Editing a minibinder against a VOC domain-containing protein

The target is a VOC domain-containing protein from Paenibacillaceae.

Target sequence: MTSKEVNVATQSFEIKKVINCCIPVVNVKESAEWYVKHLGCKYEGELTEDHTFLRLSSGPDLDLIRVDEVKQLSQNGWVIPVINFHCDDAKALHKHLKENGVLIEEIVDHSWVGFSFEMYDLNGNKIIVWQANF

Starting binder: VAVFEASSDDEEVKEFLRKLIEFLEAVLDAMDNGDDDFVQAFKKIAADFDFPPDELEQVQELIRAFEENEGSPQVYYLLRFFIQMFRRRLEQ

In silico complex, binder last:
Amino acid sequence: MTSKEVNVATQSFEIKKVINCCIPVVNVKESAEWYVKHLGCKYEGELTEDHTFLRLSSGPDLDLIRVDEVKQLSQNGWVIPVINFHCDDAKALHKHLKENGVLIEEIVDHSWVGFSFEMYDLNGNKIIVWQANF
Amino acid sequence: VAVFEASSDDEEVKEFLRKLIEFLEAVLDAMDNGDDDFVQAFKKIAADFDFPPDELEQVQELIRAFEENEGSPQVYYLLRFFIQMFRRRLEQ
Repeated sequence: MTSKEVNVATQSFEIKKVINCCIPVVNVKESAEWYVKHLGCKYEGELTEDHTFLRLSSGPDLDLIRVDEVKQLSQNGWVIPVINFHCDDAKALHKHLKENGVLIEEIVDHSWVGFSFEMYDLNGNKIIVWQANF
Repeated sequence: VAVFEASSDDEEVKEFLRKLIEFLEAVLDAMDNGDDDFVQAFKKIAADFDFPPDELEQVQELIRAFEENEGSPQVYYLLRFFIQMFRRRLEQ
């Protein structure tokens, strides 16, 4: 009996990973400069009027995609963030952003869990930043 | 009393987080079943859940931090986010 490889339908329908996170912006160049300057993102590839990729130190890239108008989504008076970021030192980052005039809310102390704060990019997209302490 | 002090055993931390996840999931279930008050759901579930004194202190501190931020309309989503962060810590 000769051995043969038979692909009997061991199929996987799973999603493997996030490739990028799309963020709507009204001006790609200005927004990319803002993210690079304030959040330490790096350019990745071509910057066009319609989109650009920004690289983080880890995880998927951001994809800034041009739209005519950015609209916030909200539920019960809470604006839904477009993305949550991690940082190693929320207090230091918060101070930096505040000193540079970024629209930012007060840091929240979650006790032994960590710190967080809400902020907005220049388009009005809400972002939440987290430092986990466990 | 800090379970997360630098000298704490990693498995001891993970054991506490597993209990905490179970507790917080019970709180979320109680809120989904029509309990209107986050604090009441916490108190009801805590009465039935057996935390040793040092763990109970940590849970109460977390509750207090939530209450100090109660102006947020999204306590439910914050609880889910904490559960996810704890689950990721268990995978380390």

All structures and outcomes here are computed predictions, untested by experiment.

Trial 1. Q: Are the binder edits F4→Y and Q58→S predicted to weaken or strengthen association with the target? A: Neither, so the starting design remains the baseline. In binder helix 1, Y4 still rests against target W112 but loses F134. In helix 4, the shorter S58 stops packing against W112 yet keeps the hydrogen bond made through the backbone. Binder E61 also loses its hydrogen bond to target S111.

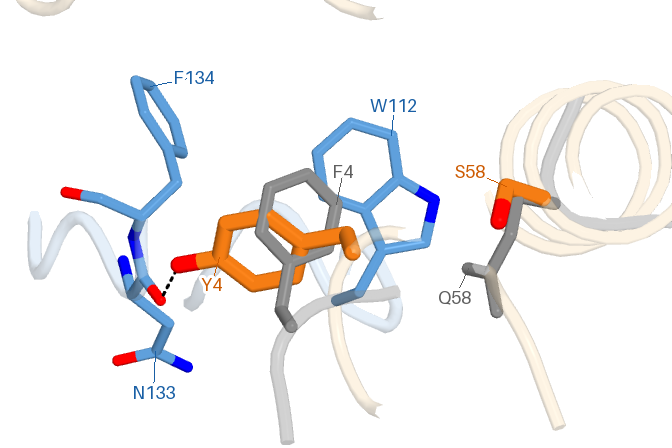
F4→Y and Q58→S near target W112 and F134, with old side chains gray, new ones orange and target residues blue. Only one of the repeated predictions is pictured each time, with dashes for its possible hydrogen bonds; the text counts only contacts that most of the models share.

Trial 2. Q: What is the best estimate of how F4→L, E22→P and F82→Y affect binding? A: They preserve it, by this estimate, and the baseline stays. In binder helix 5, Y82 keeps the phenylalanine's contacts with target H110, V113 and W130 and adds a hydrogen bond to H110. Binder L4 holds target W112 but loses F134, while position 22 has no lasting contact either way.

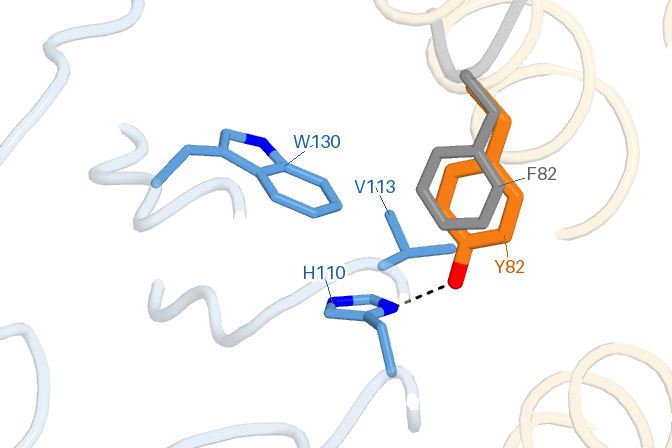
F82→Y with target H110, V113 and W130.

Trial 3. Q: Is predicted binding lower or higher after L62→G and F86→W? A: Lower, so both are dropped. Binder W86 meets the same target residues as F86 (W112, V113 and F134), and position 62 only grazes the target before and after. Other contacts shift, with binder L20 leaving target W112. The larger ring may crowd the site, or glycine may loosen helix 4.

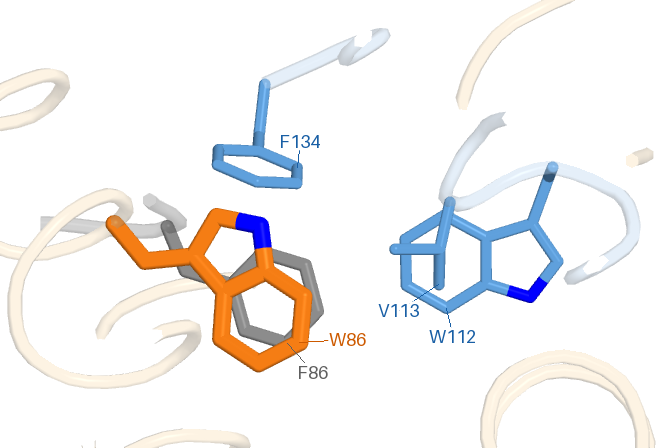
F86→W with target W112, V113 and F134.

Trial 4. Q: Do Q74→R and M85→L bring stronger predicted binding than the baseline? A: No; it matches the baseline, which stays. Binder R74 remains against target W78 and trades a hydrogen bond to the Q75 backbone for a salt bridge with E118. Binder L85 keeps target F134 but loses W130, so a gain and a loss may cancel.

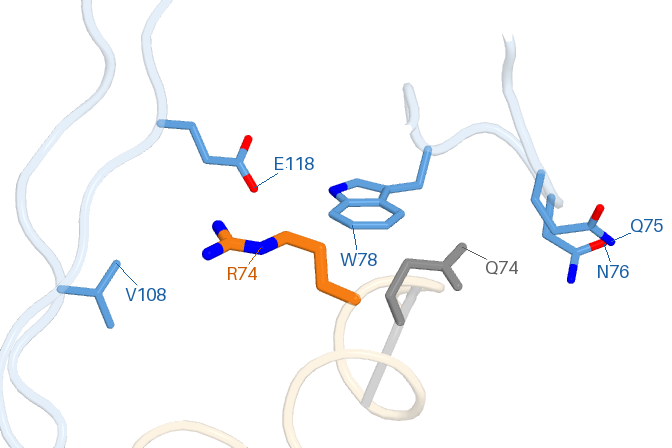
Q74→R with target Q75, W78 and E118.

Trial 5. Q: Does the variant with Q58→M and L78→Y weaken or strengthen the modelled association? A: It strengthens it and becomes the baseline. Binder M58 keeps the glutamine's packing and backbone hydrogen bond with target W112. In helix 5, L78 lay against target H110 and W130, whereas Y78 reaches I128 and hydrogen bonds to E118. A ring tipped with a hydroxyl plausibly suits this partly greasy, partly charged patch, though either edit could be responsible.

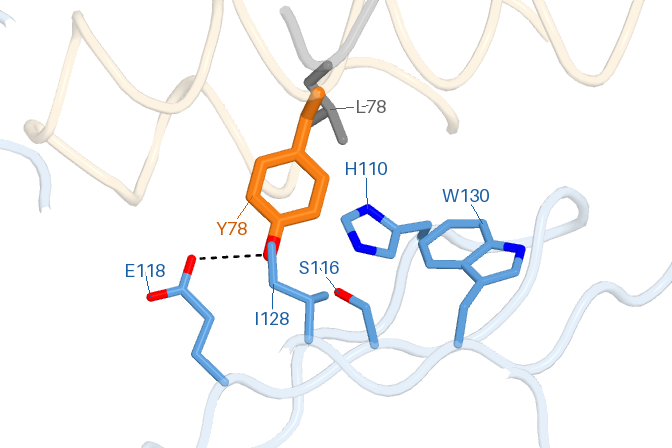
L78→Y with target H110, E118, I128 and W130.

Trial 6. Q: By the best estimate, do F16→L and R89→I strengthen, weaken or preserve binding? A: They weaken predicted binding and are discarded. Binder F16 touches target W112 from helix 2, but the smaller leucine makes no lasting contact. Binder I89 still meets target F134. Elsewhere, binder Y78 loses its hydrogen bond, and M85 and F86 lose some packing, suggesting a looser fit overall.

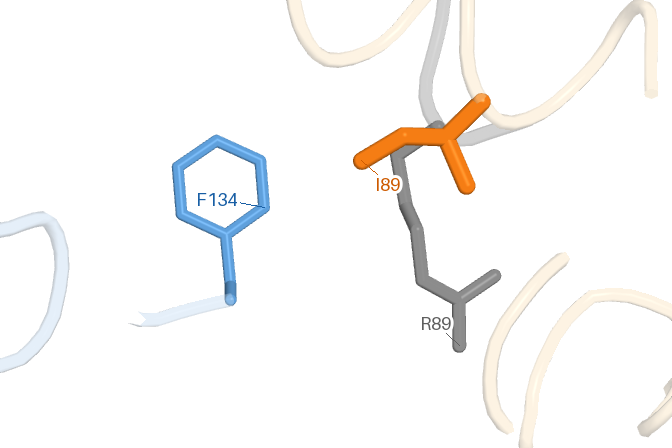
R89→I beside target F134.

Trial 7. Q: Is computed binding lower or higher after F4→L, L20→M and M85→P? A: Lower, and the baseline holds. Binder L4 and M20 both keep contact with target W112, while P85 retains F134 but loses W130. Proline cannot donate the backbone hydrogen bond a helix relies on, so its place in helix 5 is a likely, though unisolated, cause.

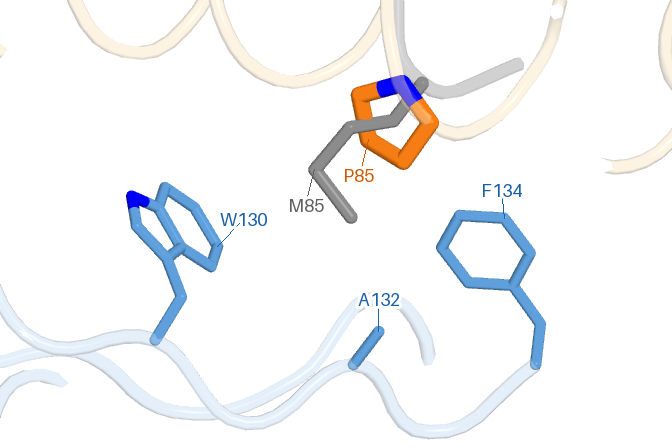
M85→P with target W130, A132 and F134.

Trial 8. Q: Are Q74→D and F82→Y expected to bring stronger binding than the baseline? A: No; predicted binding is level, and neither is kept. Binder D74 lies against target W78 as the glutamine did. Binder Y82 again adds a hydrogen bond to target H110 without losing its packing, and again the variant gains nothing overall.

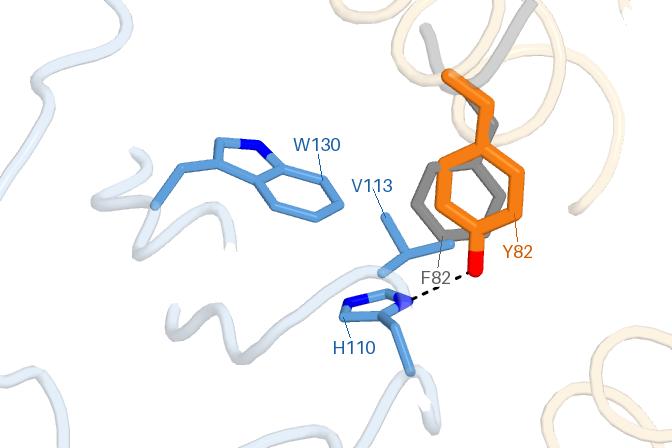
F82→Y among target H110, V113 and W130.

Trial 9. Q: Do A2→F, V3→P and E61→R weaken or strengthen the predicted association? A: They do neither, leaving the baseline unchanged. Binder F2 and P3 newly reach target W112, and F2 also meets F134, but binder F4 loses W112. Binder R61 swaps the hydrogen bond to target S111 for packing against W112. The contacts seem to be redistributed without improving the fit.

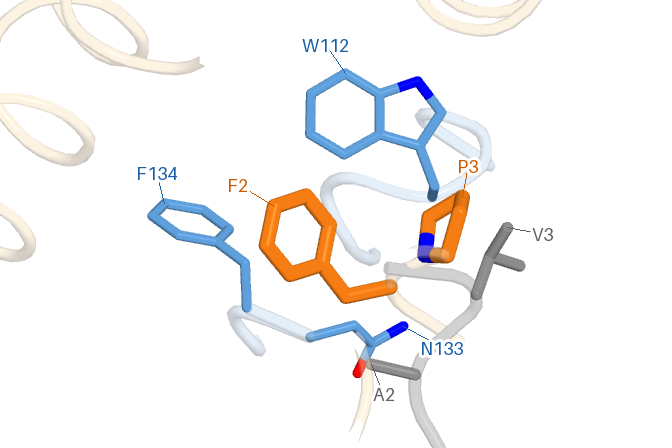
A2→F and V3→P near target W112 and F134.

Trial 10. Q: What is the best estimate for binding with Y78→V and F86→Y? A: Much weaker, by this estimate, so both are dropped. Binder V78 touches target H110 and W130 but gives up I128 and the E118 hydrogen bond. Binder Y86 loses target W112, and neighbouring M85 loses W130 and F134. Valine may be too short, and the added hydroxyl at 86 may sit poorly among nonpolar side chains.

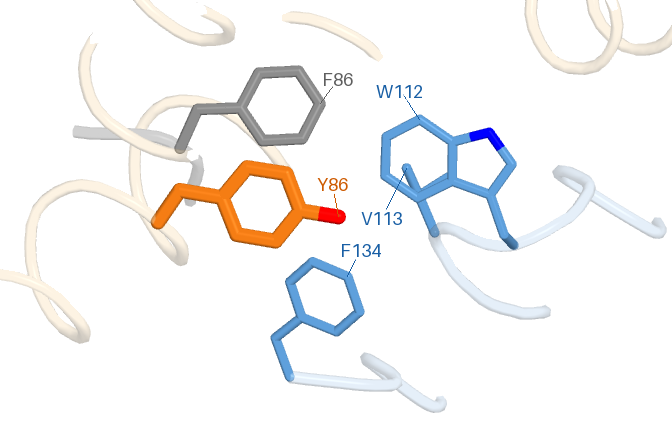
F86→Y with target W112, V113 and F134.

Trial 11. Q: Is predicted binding lower or higher after L17→G, P73→R and F82→K? A: Far lower, and the baseline stays. The variant cannot be placed reliably on the target, so its contacts are unknown. In the baseline, binder L17 touches target W112, P73 meets N76 and W78, and F82 sits against H110, V113 and W130. Burying a charged lysine there is probably costly, and glycine may destabilize helix 2.

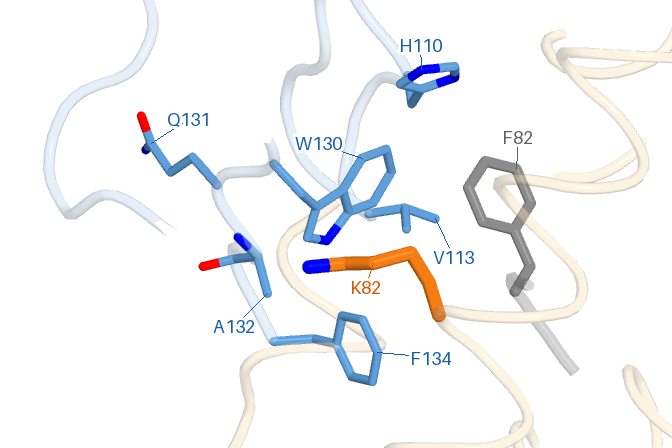
F82→K laid onto the baseline's pose, near target H110, V113 and W130.

Trial 12. Q: Do F16→D, Q74→M and Y78→W bring stronger modelled binding than the baseline? A: No, it weakens, and none is kept. Binder D16 loses target W112, as L16 did, while M74 adds E118 to its contact with target W78. The binder's new tryptophan meets target V108, H110 and W130 in place of E118 and I128. Losing F16 is a plausible cause, shared with trial 6.

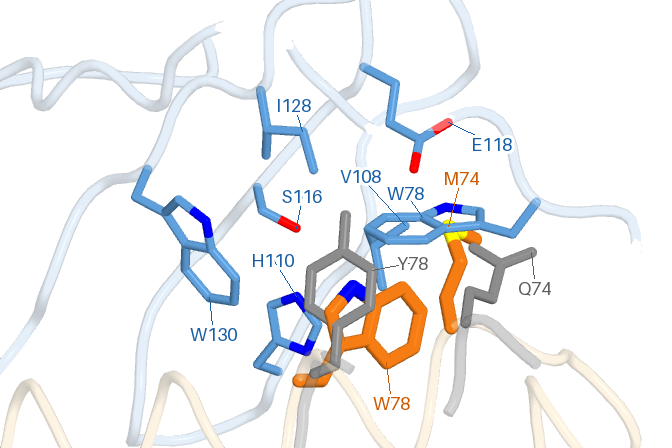
Y78→W and Q74→M with target W78, V108, H110, E118 and W130.

Trial 13. Q: Does the variant with F81→Q and F82→Y weaken or strengthen the computed association? A: It strengthens it, and both edits join the baseline. Binder Q81 stays against target W130, and Y82 adds its hydrogen bond to H110. Binder Y78 loses its bond to target E118 but gains V108 and W130. Since F82→Y gave no net gain in trials 2 and 8, the benefit may depend on Q81, or its earlier companion edits may have masked it.

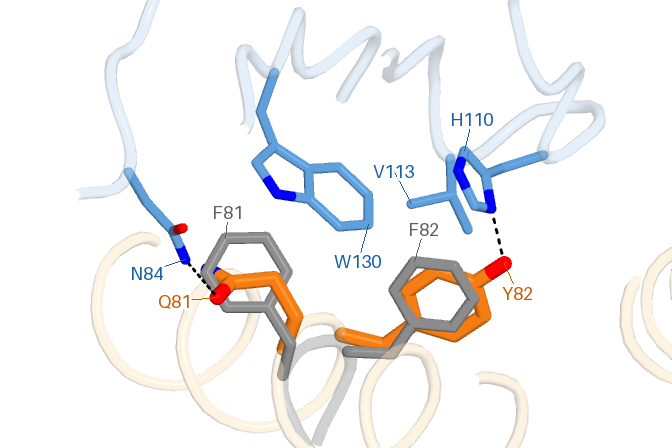
F81→Q and F82→Y with target N84, H110, V113 and W130.

Trial 14. Q: Are L20→V and R89→Q estimated to strengthen, weaken or preserve binding? A: They preserve predicted binding, so the baseline stands. The shorter binder V20 no longer reaches target W112, but binder L17 picks up that contact, perhaps compensating. Binder Q89 rests against target F134 as the arginine did, suggesting that the charge is dispensable.

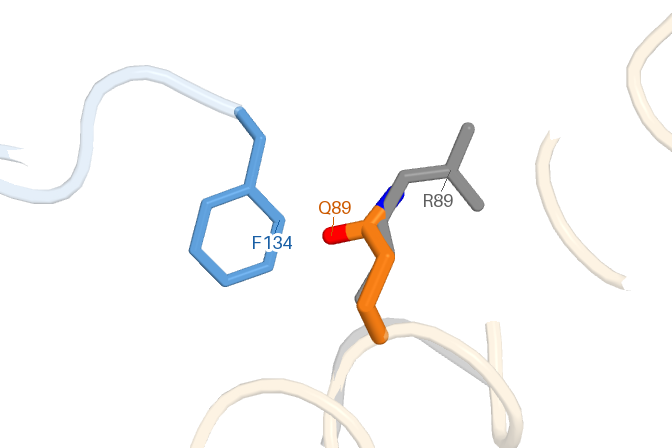
R89→Q beside target F134.

Trial 15. Q: Is modelled binding lower or higher after E61→H, Y78→F and F86→L? A: Lower, so these are set aside. Binder H61 loses the hydrogen bond to target S111, while F78 keeps the tyrosine's contacts with V108, H110 and W130. Binder L86 loses target V113, and binder F16 slips off W112. Leucine may leave the space at 86 underfilled.

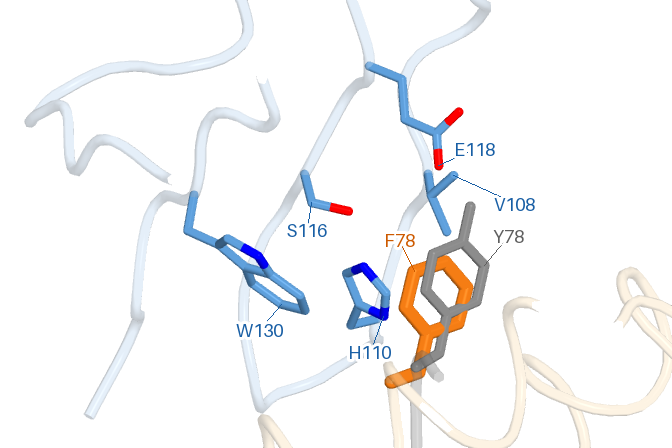
Y78→F with target V108, H110 and W130.

Trial 16. Q: Do E61→D and A65→S bring stronger predicted binding than the baseline? A: No; it is about equal, and neither is carried forward. The shorter binder D61 only brushes target S111 and W112, so the lost S111 hydrogen bond appears to matter little. Binder S65, like the alanine, just skims target D109.

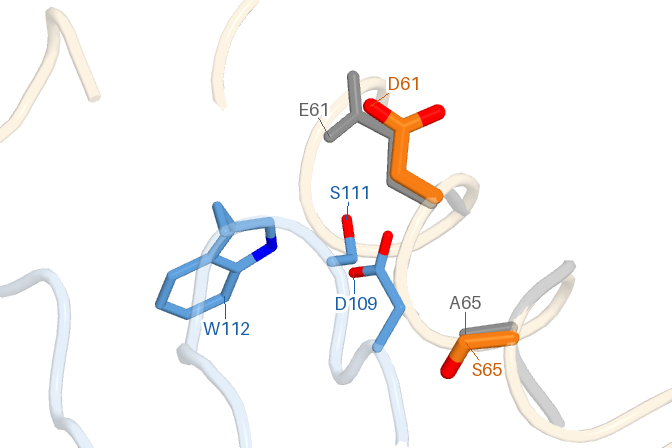
E61→D and A65→S near target D109, S111 and W112.

Trial 17. Q: Do A65→V, P73→A and Q74→K weaken or strengthen the predicted association? A: They strengthen it, and all are kept. Binder V65 settles against target H110, where alanine only skimmed D109. Binder A73 meets target W78, where proline only grazed N76. Binder K74 keeps target W78 and adds a salt bridge to E105. Both fuller packing and charge pairing may contribute.

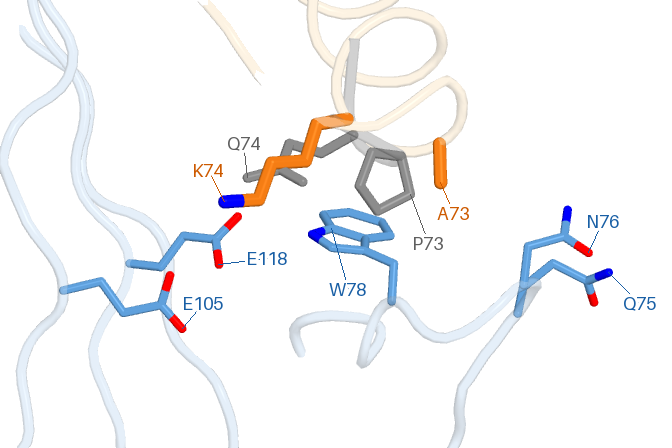
P73→A and Q74→K with target N76, W78 and E105.

The best design comes from trial 17 and is predicted to bind far better than the start. It carries Q58→M, A65→V, P73→A, Q74→K, L78→Y, F81→Q and F82→Y.

Final binder: VAVFEASSDDEEVKEFLRKLIEFLEAVLDAMDNGDDDFVQAFKKIAADFDFPPDELEMVQELIRVFEENEGSAKVYYYLRQYIQMFRRRLEQ

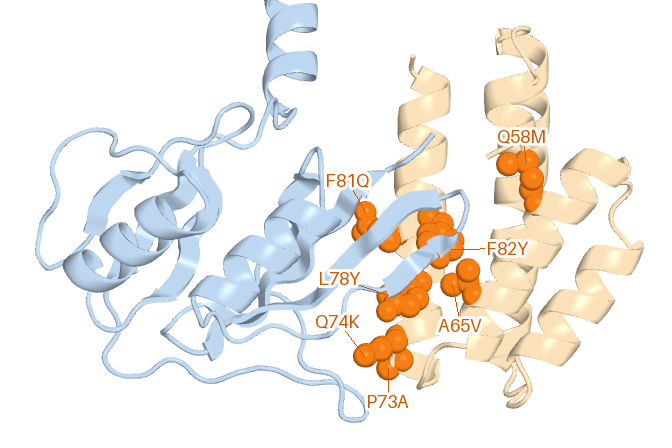
The final complex, with the target pale blue, the binder pale orange and side chains that differ from the start as orange spheres.

The predictions favor a binder that covers the target's aromatic side chains with closely fitting, mostly nonpolar ones. Binder F4, F16, L20, M58 and F86 gather around target W112, while M85, F86 and R89 cover F134. Phenylalanine looks preferable at binder positions 16 and 86, since every variant replacing either fares worse, though always alongside other edits. Positions 4, 20 and 61 appear more forgiving.

Around target H110 and W130, the predictions favor side chains that combine packing with a polar tip: tyrosine at binder 78 and 82, and glutamine at 81. The unedited binder Y77 fits this pattern in the final design, lying against target W78, I128 and W130 and hydrogen bonding to N84 and W130. Nearby, the favored combination is valine at binder 65, alanine at 73, and lysine at 74 to pair with target E105.

The predictions argue against variants that put glycine at binder 17 or 62, proline at 85, a charge at 16 or 82, or valine at 78. They also suggest judging a new hydrogen bond or salt bridge together with the packing around it, since several variants add one without any predicted gain.